# Substitutions in an antibody Fv against a DUF985 protein

The surface covered by this antibody Fv belongs to a DUF985 domain-containing protein from Alcaligenaceae. It combines a strand and loop near the target's N-terminus, a patch of phenylalanines, a glutamine-bearing loop and the C-terminal tail, which is rich in glycine and proline.

Target sequence: MAALDLQPHPEGGHYREVFRSDLRVPFQGAQRSAGTSIYYLLAQGAHSAWHRIDADEVWCFHAGGALDLHVVLPDGGLLTHRLGDPLRHPGAVYQAVAPAGCWFAAELSDPDAFVLAGCVVAPGFDFAGFRLAAEADLADAVSRHGGWIRRLLGPAG

Starting Fv: VH: EVQLVQSGAEVKKPGESLKISCKGSGYEFTDYWIGWVRQMPGKGLEWMGIINPEISKTRYSPSFQGQVTISADKSISTAYLQWSSLKASDTAMYYCARSRLEYSPFNFWGQGTLVTVSS VL: DIVMTQSPDSLAVSLGERATINCKSSQSVLSSYFQVYFLAWYQQKPGQPPKLLIYWGSIRFSGVPDRFSGSGSGTDFTLTISSLQAEDVAVYYCQQVFSYPFTFGQGTKVEIK

In silico complex, binder last:
């Protein structure tokens, strides 16, 4: 972590911003960076807690084992992407998208492993569009998909 | 309901060993980090360290590194704090507590275990 | 180690009046990208274990009365009890969870005047 200059992520894991575009685009009545990118590390049994943002986030596998990216779709369905090296983990993909406005979370497929990923947000990340899920935000998902959904809540969980 | 139930009060002599326990129930034990906090009589809270029970990964405060052992047995949903040789200065209240994420606060606390070490 | 320093050490406040507790960190505990302080507040009533009040500097934990609020900027943080109740007699601790070891402040005792 010190060698990669990573710091704690509020949703879990560690991160470092590597890119924030100087280009600006109109977005929701304001100006927003055209895009941002971070390194994101999950290790030592960490998870990315249920959250949502107001822009699309692309997860790009870089190194390690595999993780499962869970997305609650607009119709209430659940979609899980396995992010990893498909040459080592059949069914894994190098890239997956958490769409704007959807609740999503991630967990390691093997809690003893790590995954380093890139997370690209377009238009660029702004904390004003970020929300960590409370238990009530996931009540329908828990009812439909089971109590394991609560397992990936953040500090309040 | 969530519970962290700690083992009972201990009265020990210097040089004795001790292992105190913290049993979690009402939630998925391995989803949470378990930490230990010392409170000496009339004093404040001191962070001792944490464990991820799923993978048995530990972190210690430098002040407690080598002085105690933090462990867990996930098959019985129990975390432990252990001394190989107690000192009179170990007299304190010891709390276990859980946090959901590695870098998050303790959102539930056990009732505490009073350890008294005197000759 | 990040040193957490609270002031005052003790505070006497009349029922229904405002109580203000300060905490200062020796280093930043801010995730600047997320604008989140890795800073928590706990209440410890006499003879009881601590209870979480506030996390991320300003977010009330579930079940905490809205008379409790947290704020801060830079390295200076404040817990405010807007209208002190009898049941609020306790010692209050701040804690950072940004960098190991996750240090507590020394505590602030709140009493009724």
């Amino acid at each position: 972590m010190a060698a990669l200059d990573l710091q704690p992520h509020p949703e879990g894991g560690h991160y470092r911003e590597v890119f924030r575009s100087d280009l600006r685009v109109p977005f929701q009545g304001a100006q927003r960076s055209a895009g941002t990118s971070i390194y994101y590390l999950l290790a030592q049994g960490a998870h990315s807690a249920w959250h949502r943002i107001d822009a699309d986030e692309v997860w790009c596998f870089h190194a390690g084992g595999a993780l499962d990216l869970h997305v609650v779709l607009p119709d209430g369905g659940l979609l899980t992407h396995r992010l990893g090296d498909p040459l080592r983990h059949p069914g894994a993909v190098y890239q997956a998208v958490a769409p704007a406005g959807c609740w999503f979370a991630a967990e390691l497929s093997d809690p003893d492993a790590f995954v380093l990923a890139g997370c690209v947000v377009a238009p660029g990340f702004d904390f004003a569009g970020f929300r960590l899920a409370a238990e009530a935000d996931l009540a329908d998902a828990v009812s439909r998909h089971g109590g394991w959904i609560r397992r990936l809540l953040g500090p309040a969980g | 309901e969530v519970q962290l139930v700690q083992s009972g009060a201990e009265v020990k002599k210097p040089g004795e060993s001790l292992k105190i326990s913290c049993k979690g129930s009402g939630y998925e034990f391995t989803d949470y980090w378990i930490g230990w906090v010392r409170q000496m009589p009339g004093k404040g809270l001191e962070w001792m360290g944490i464990i991820n029970p799923e993978i048995s990964k530990t972190r210690y405060s430098p002040s407690f590194q080598g002085q105690v052992t933090i462990s867990a047995d996930k098959s019985i949903s129990t975390a432990y704090l252990q001394w190989s040789s107690l000192k009179a200065s170990d007299t304190a209240m010891y709390y276990c507590a859980r946090s959901r994420l590695e870098y998050s606060p303790f959102n539930f606390w056990g009732q505490g275990t009073l350890v008294t070490v005197s000759s | 180690d990040i040193v957490m320093t609270q002031s005052p050490d003790s505070l006497a406040v009349s029922l229904g009046e405002r109580a203000t507790i300060n905490c200062k960190s020796s280093q930043s505990v801010l995730s600047s990208y997320f604008q989140v302080y890795f800073l928590a507040w706990y209440q410890q009533k006499p003879g009881q274990p601590p209870k979480l009040l506030i996390y991320w500097g300003s977010i009330r934990f579930s079940g905490v009365p809205d008379r409790f609020s947290g704020s801060g900027s830079g390295t200076d943080f404040t817990l405010t009890i807007s209208s002190l109740q009898a049941e609020d007699v306790a010692v209050y601790y701040c804690q950072q969870v940004f960098s190991y070891p996750f240090t507590f402040g020394q505590g602030t005792k709140v009493e009724i005047k």

All structures and binding effects here come from computation and have not been tested by experiment. Numbering runs sequentially along each chain, without a standard antibody scheme. Residues marked heavy or light belong to the antibody, and all others to the target. Each step is compared with the reference, the best design up to that point.

## Step 1: light S32E and F34M

With light S32E and F34M in CDR-L1, predicted affinity increases. Light Glu32 only grazes Gln7 and Tyr15, much as the serine grazed Tyr15. Light Met34 keeps the phenylalanine's contacts with His9, Pro10 and Phe125, but trades Tyr15 for Phe130.

Nearby, light Ser31 gains Pro10, light Val36 gains Phe127, and the backbone of light Tyr33 hydrogen-bonds to Tyr15. A flexible methionine may let the loop settle against the aromatic patch, although neither substitution is tested alone. Both enter the reference.

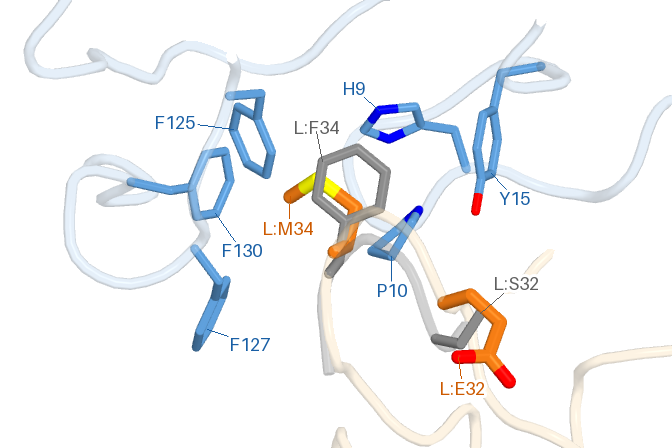
Light F34M and S32E near target His9, Pro10, Tyr15, Phe125 and Phe130, with old side chains in gray, new ones in orange and target residues in blue. The close-ups each come from a single predicted structure, whose polar contacts are dashed; some don't hold up in repeat predictions, and the text doesn't count them.

## Step 2: heavy R100E and light V36I

Pairing heavy R100E with light V36I decreases predicted affinity sharply. In the reference, heavy Arg100 in CDR-H3 lies against His47 and Gly154 and hydrogen-bonds to the backbone of Arg151, while light Val36 touches Pro10 and Phe127.

The variant cannot be placed reliably on the target, so its contacts are unknown. Glutamate cannot donate a hydrogen bond as arginine does, and isoleucine may crowd its site. Either could be responsible, and neither is kept.

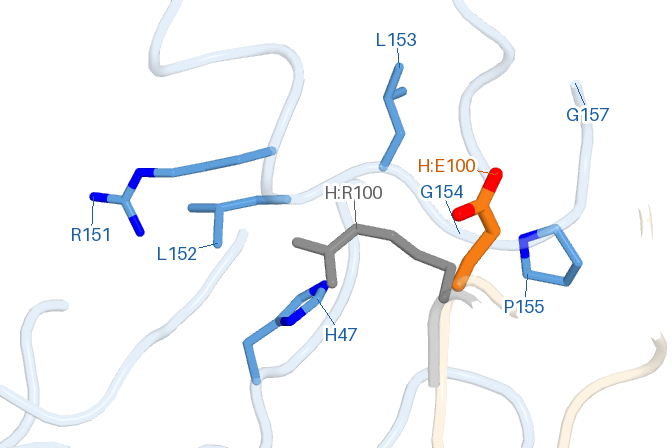
Heavy R100E beside target His47, Arg151 and Gly154.

## Step 3: heavy R100K

Predicted affinity increases with heavy R100K alone. Lysine keeps the His47 and Gly154 contacts and the bond to the Arg151 backbone. It adds a hydrogen bond to the Arg150 backbone and packs against Arg151, Leu153 and Pro155.

A positive residue beside target arginines may seem odd, but the bonding partner is their backbone. A compact ammonium group probably fits the carbonyls at this helix end better than a broad guanidinium. Despite lost contacts elsewhere with Asp112 and Phe127, this design becomes the reference.

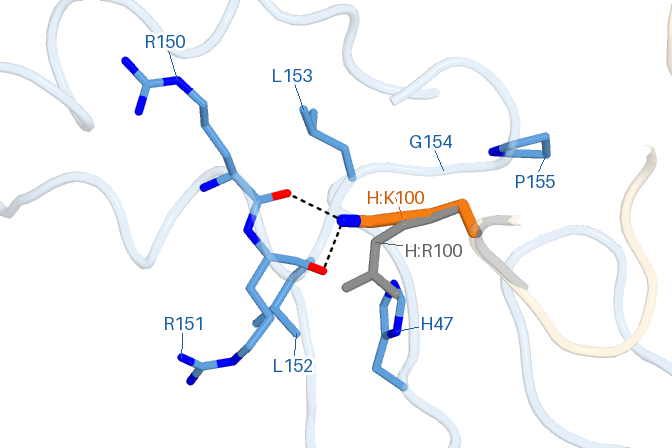
Heavy R100K with target His47, Arg150, Arg151, Leu153, Gly154 and Pro155.

## Step 4: heavy R59Q and L101M

Heavy R59Q and L101M together leave predicted affinity essentially unchanged. Heavy Arg59 in CDR-H2 only brushes Gln44 in the reference, and glutamine finds no lasting partner. Heavy Met101 retains the leucine's contacts with Glu11, His47 and Pro155 and also reaches Gly154. The effects may both be small, or they may cancel. The reference stays as it is.

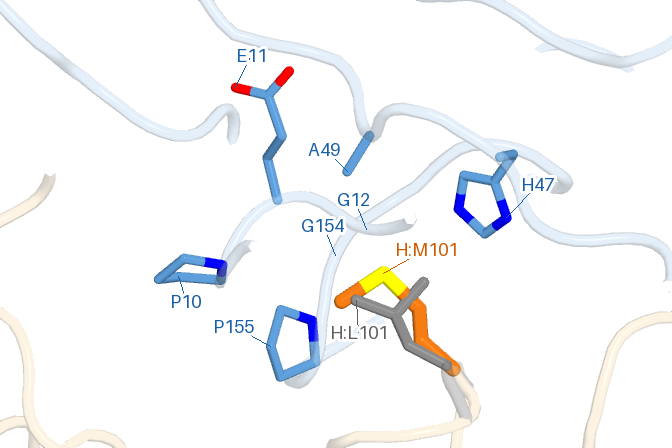
Heavy L101M among target Glu11, His47, Gly154 and Pro155.

## Step 5: heavy K57R and L101M

When heavy L101M is combined with heavy K57R, predicted affinity increases. Heavy Met101 again adds Gly154, plausibly because its unbranched chain can follow the tail closely. Heavy Arg57 rests against Gln44, just as the lysine did.

Comparison with step 4 suggests that the accompanying CDR-H2 residues matter, but the contacts do not explain how, and methionine's own share is unresolved. Both substitutions are carried forward.

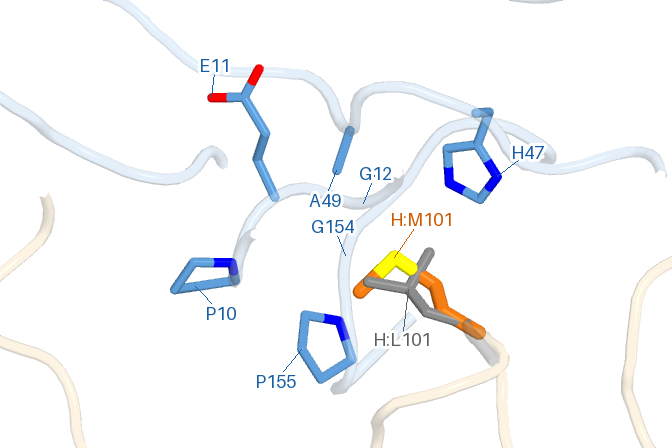
Heavy L101M with target Glu11, Gly12, His47, Gly154 and Pro155.

## Step 6: heavy Y103E

Heavy Y103E in CDR-H3 decreases predicted affinity. The tyrosine packs against Pro8 and His14 and hydrogen-bonds to His14. Glutamate preserves that bond and the Pro8 contact but loses the packing against the histidine. Heavy Asn107 also loses its bond to Gly157. The aromatic ring seems to supply something that a hydrogen bond alone cannot, and tyrosine stays.

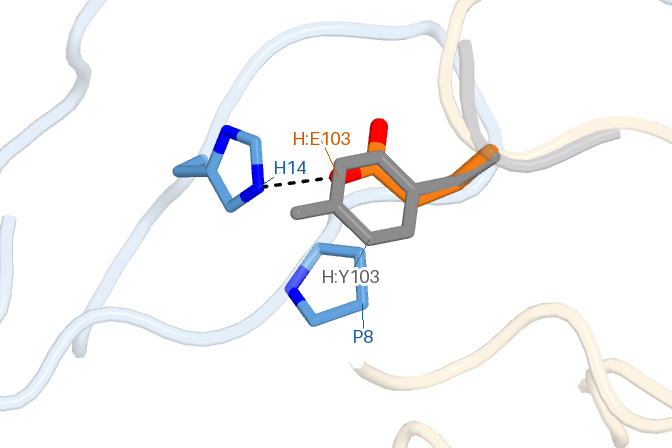
Heavy Y103E next to target Pro8 and His14.

## Step 7: heavy N107S

A large decrease in predicted affinity follows heavy N107S. The asparagine, in CDR-H3, hydrogen-bonds to the backbone of Pro155 and Gly157, whereas serine makes no persistent contact. Serine is polar too, but probably too short to reach the tail. Across the interface, light Met34 and Val36 also lose Phe127. The substitution is discarded.

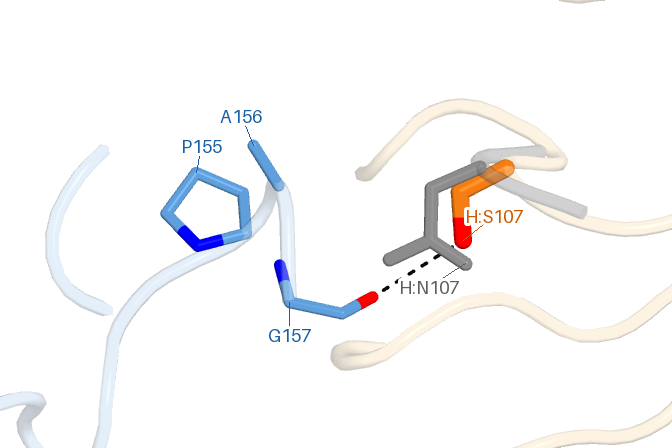
Heavy N107S beside target Pro155, Ala156 and Gly157.

## Step 8: heavy K100T and light F98I

With heavy K100T and light F98I, predicted affinity decreases steeply. The reference uses heavy Lys100 to bond to the Arg150 and Arg151 backbone, and light Phe98 in CDR-L3 to cover Pro8.

Modeling yields no trustworthy binding arrangement for the variant. Threonine lacks lysine's reach and charge, and isoleucine lacks a flat face for the proline, but these explanations cannot be separated. Both original residues remain.

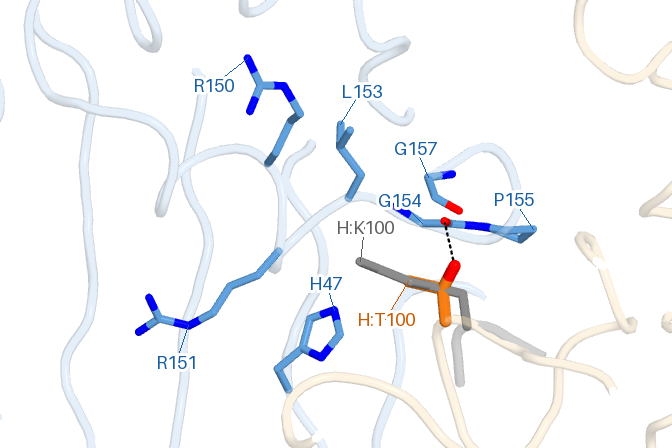
Heavy K100T near target Arg150, Arg151, Leu153, Gly154 and Pro155.

## Step 9: light F38Y

Light F38Y adds just a hydroxyl group, and predicted affinity decreases greatly. The phenylalanine, in CDR-L1, packs against Pro8, His9 and Pro10. Tyrosine keeps the prolines and hydrogen-bonds to the backbone of Pro8 and His9, but no longer packs against His9.

These contacts hardly explain so large a loss. Burying the hydroxyl may cost more than its bonds repay, or it may displace the ring. Phenylalanine is retained.

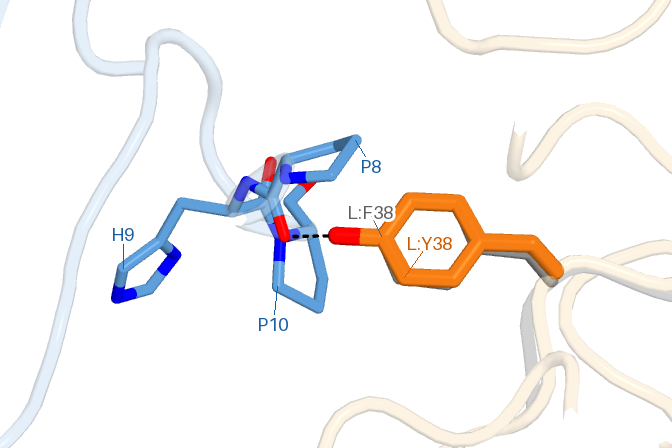
Light F38Y against target Pro8, His9 and Pro10.

## Step 10: heavy D31Q and K100W

Predicted affinity decreases markedly with heavy D31Q and K100W. Heavy Gln31 in CDR-H1 still touches Arg151, though without aspartate's complementary charge. Heavy Trp100 contacts Gly154 and Pro155 but loses Leu153 and the bonds to the Arg150 and Arg151 backbone.

The tail's partners also shift: heavy Met101 loses Gly154 and Pro155, and the heavy Tyr32 hydrogen bond moves from Gly157 to Leu153. The bulky indole may displace the tail, though the lost charge at heavy position 31 could contribute. Neither substitution is adopted.

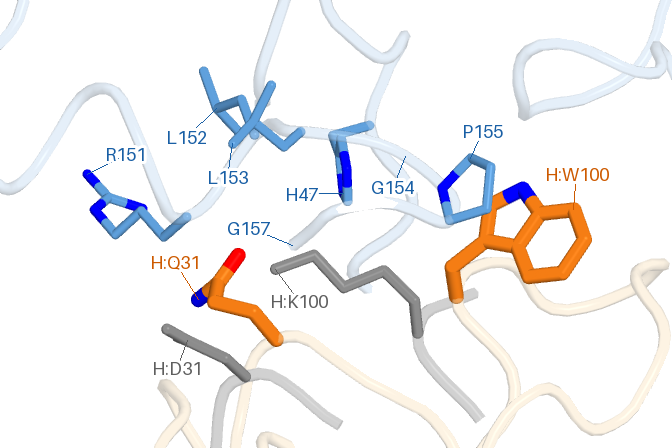
Heavy K100W and D31Q with target Arg151, Leu153, Gly154, Pro155 and Gly157.

## Step 11: heavy Y32S

Heavy Y32S in CDR-H1 brings a large decrease in predicted affinity. Tyrosine lies against Gly157 and hydrogen-bonds to its backbone, while serine stays out of steady contact. Heavy Ser104 also loses Pro155. Heavy Arg98 picks up a bond to Gly157, apparently without compensating. The ring probably both supports the tail and holds the hydroxyl within reach of it, and the reference keeps it.

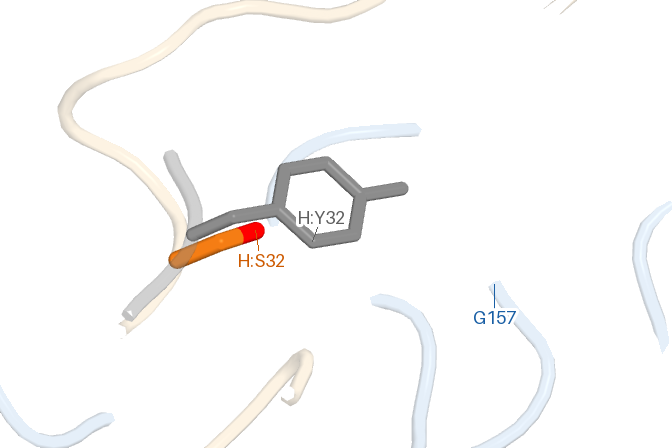
Heavy Y32S beside target Gly157.

## Step 12: light Q35E

Predicted affinity decreases with light Q35E in CDR-L1. Glutamine and glutamate both lie against Phe127, so the contacts offer no explanation. One possibility is that a negative charge is costly to shield from water beside an aromatic ring. The neutral amide stays.

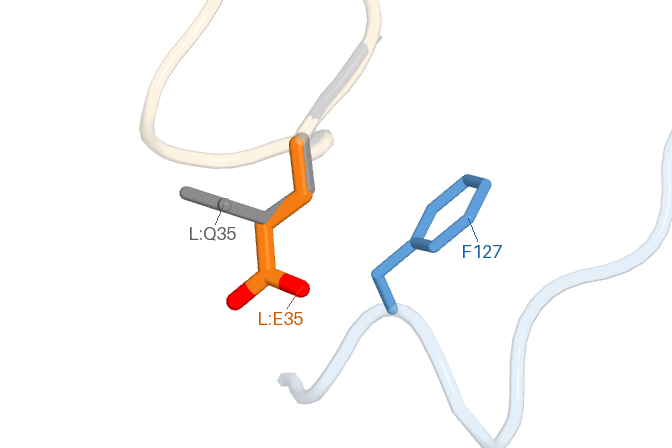
Light Q35E next to target Phe127.

## Step 13: light S31G

Light S31G decreases predicted affinity by a wide margin. This CDR-L1 serine packs against Pro10 and hydrogen-bonds to Tyr15. Glycine does neither, and merely skims Gln7 and Tyr15. Removing the side chain may also loosen a loop that carries much of the light chain's interface. Serine is kept.

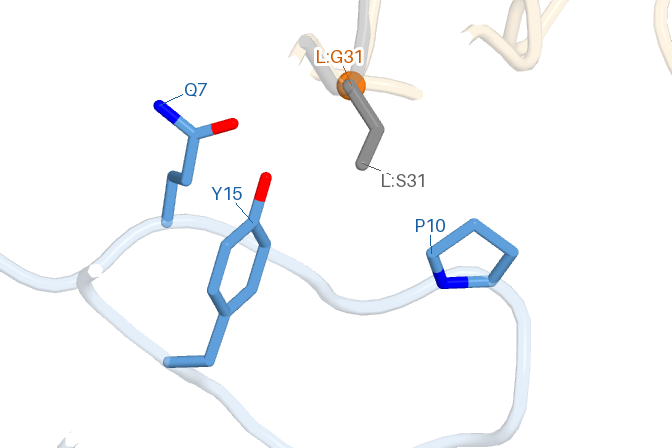
Light S31G near target Gln7, Pro10 and Tyr15.

## Step 14: heavy N107G and light S31T

For heavy N107G with light S31T, predicted affinity decreases. Heavy Gly107 loses the asparagine's bonds to the tail and only brushes Gly157, and heavy Tyr32 loses its bond to Gly157 as well. Light Thr31 preserves the hydrogen bond to Tyr15, packing against Gln7, Pro8 and Tyr15 in place of Pro10.

Step 7 makes the missing asparagine the likelier cause. The decrease is milder here, but whether threonine helps or glycine is better tolerated than serine is unknown. The pair is set aside.

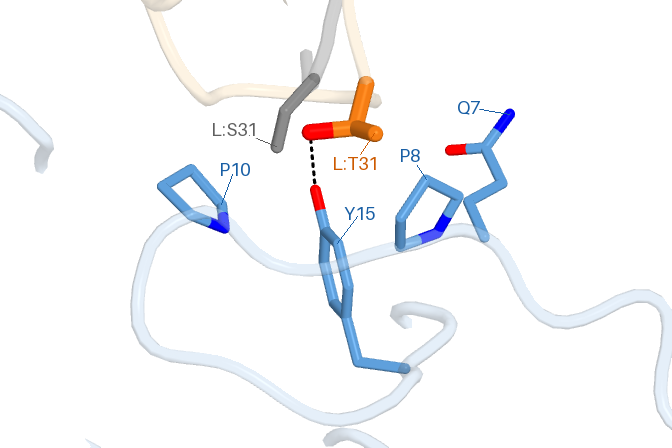
Light S31T with target Gln7, Pro8, Pro10 and Tyr15.

## Step 15: heavy R57S and light W56Y

Heavy R57S together with light W56Y decreases predicted affinity strongly. Heavy Ser57 replaces the arginine's packing against Gln44 with a hydrogen bond. In CDR-L2, light Trp56 spans Pro10, Phe130, Leu132 and Pro155. Tyrosine keeps the prolines and bonds to the Pro10 backbone, but loses Phe130 and Leu132.

The new hydrogen bonds seem not to repay the lost packing, though the cost cannot be divided between the substitutions. The reference is unchanged.

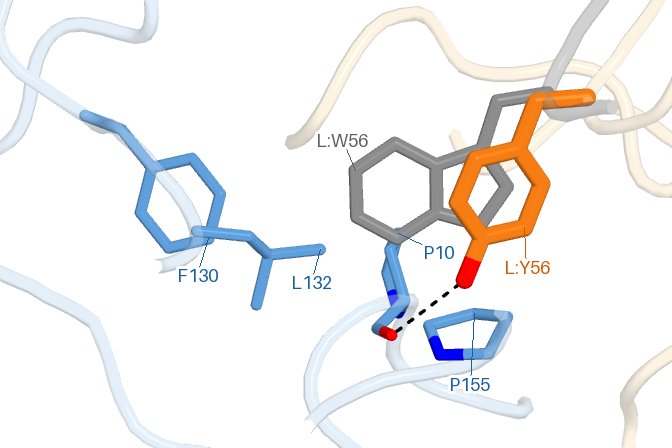
Light W56Y among target Pro10, Phe130, Leu132 and Pro155.

## What this target wants from a binder

The best design is the one from step 5, carrying light S32E and F34M and heavy K57R, R100K and L101M. Its predicted affinity is far higher than that of the starting Fv, and its interface is modeled with confidence.

Final Fv: VH: EVQLVQSGAEVKKPGESLKISCKGSGYEFTDYWIGWVRQMPGKGLEWMGIINPEISRTRYSPSFQGQVTISADKSISTAYLQWSSLKASDTAMYYCARSKMEYSPFNFWGQGTLVTVSS VL: DIVMTQSPDSLAVSLGERATINCKSSQSVLSEYMQVYFLAWYQQKPGQPPKLLIYWGSIRFSGVPDRFSGSGSGTDFTLTISSLQAEDVAVYYCQQVFSYPFTFGQGTKVEIK

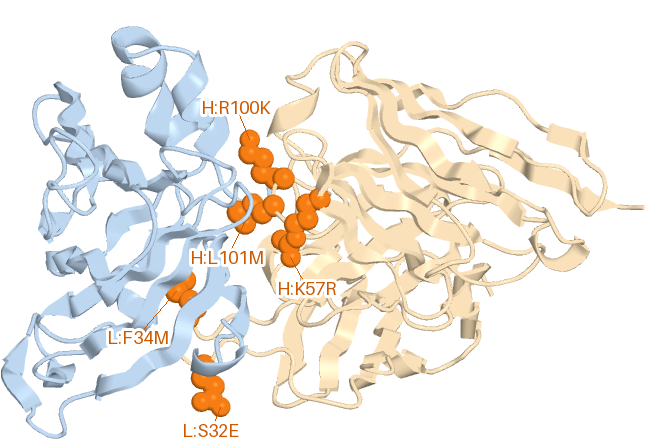
The whole final complex, with the target in pale blue, the binder in pale orange and side chains that differ from the start as orange spheres.

Along the target's tail, the predictions favor side chains that reach the backbone: heavy Lys100 for Arg150 and Arg151, heavy Asn107 for Pro155 and Gly157, and heavy Tyr32 for Gly157. The sequence shown may be only one domain, so the chain end at Gly157 could look different in a longer protein.

Near the N-terminus, they favor aromatic rings at heavy Tyr103 and light Phe38, and a small hydroxyl residue at light position 31 for Tyr15. By Phe127, they prefer neutral light Gln35. Support for light Met34 and Trp56 on the hydrophobic patch, light Phe98 on Pro8, heavy Met101 on the tail and heavy Arg57 on Gln44 comes only from paired substitutions.

The predictions argue against shortening the side chains that hold the tail, placing glutamate at heavy position 103 or light position 35, and giving up close packing for an extra hydrogen bond. At heavy position 100, every design with an acidic, short or bulky aromatic residue fares poorly, though each also carries another substitution.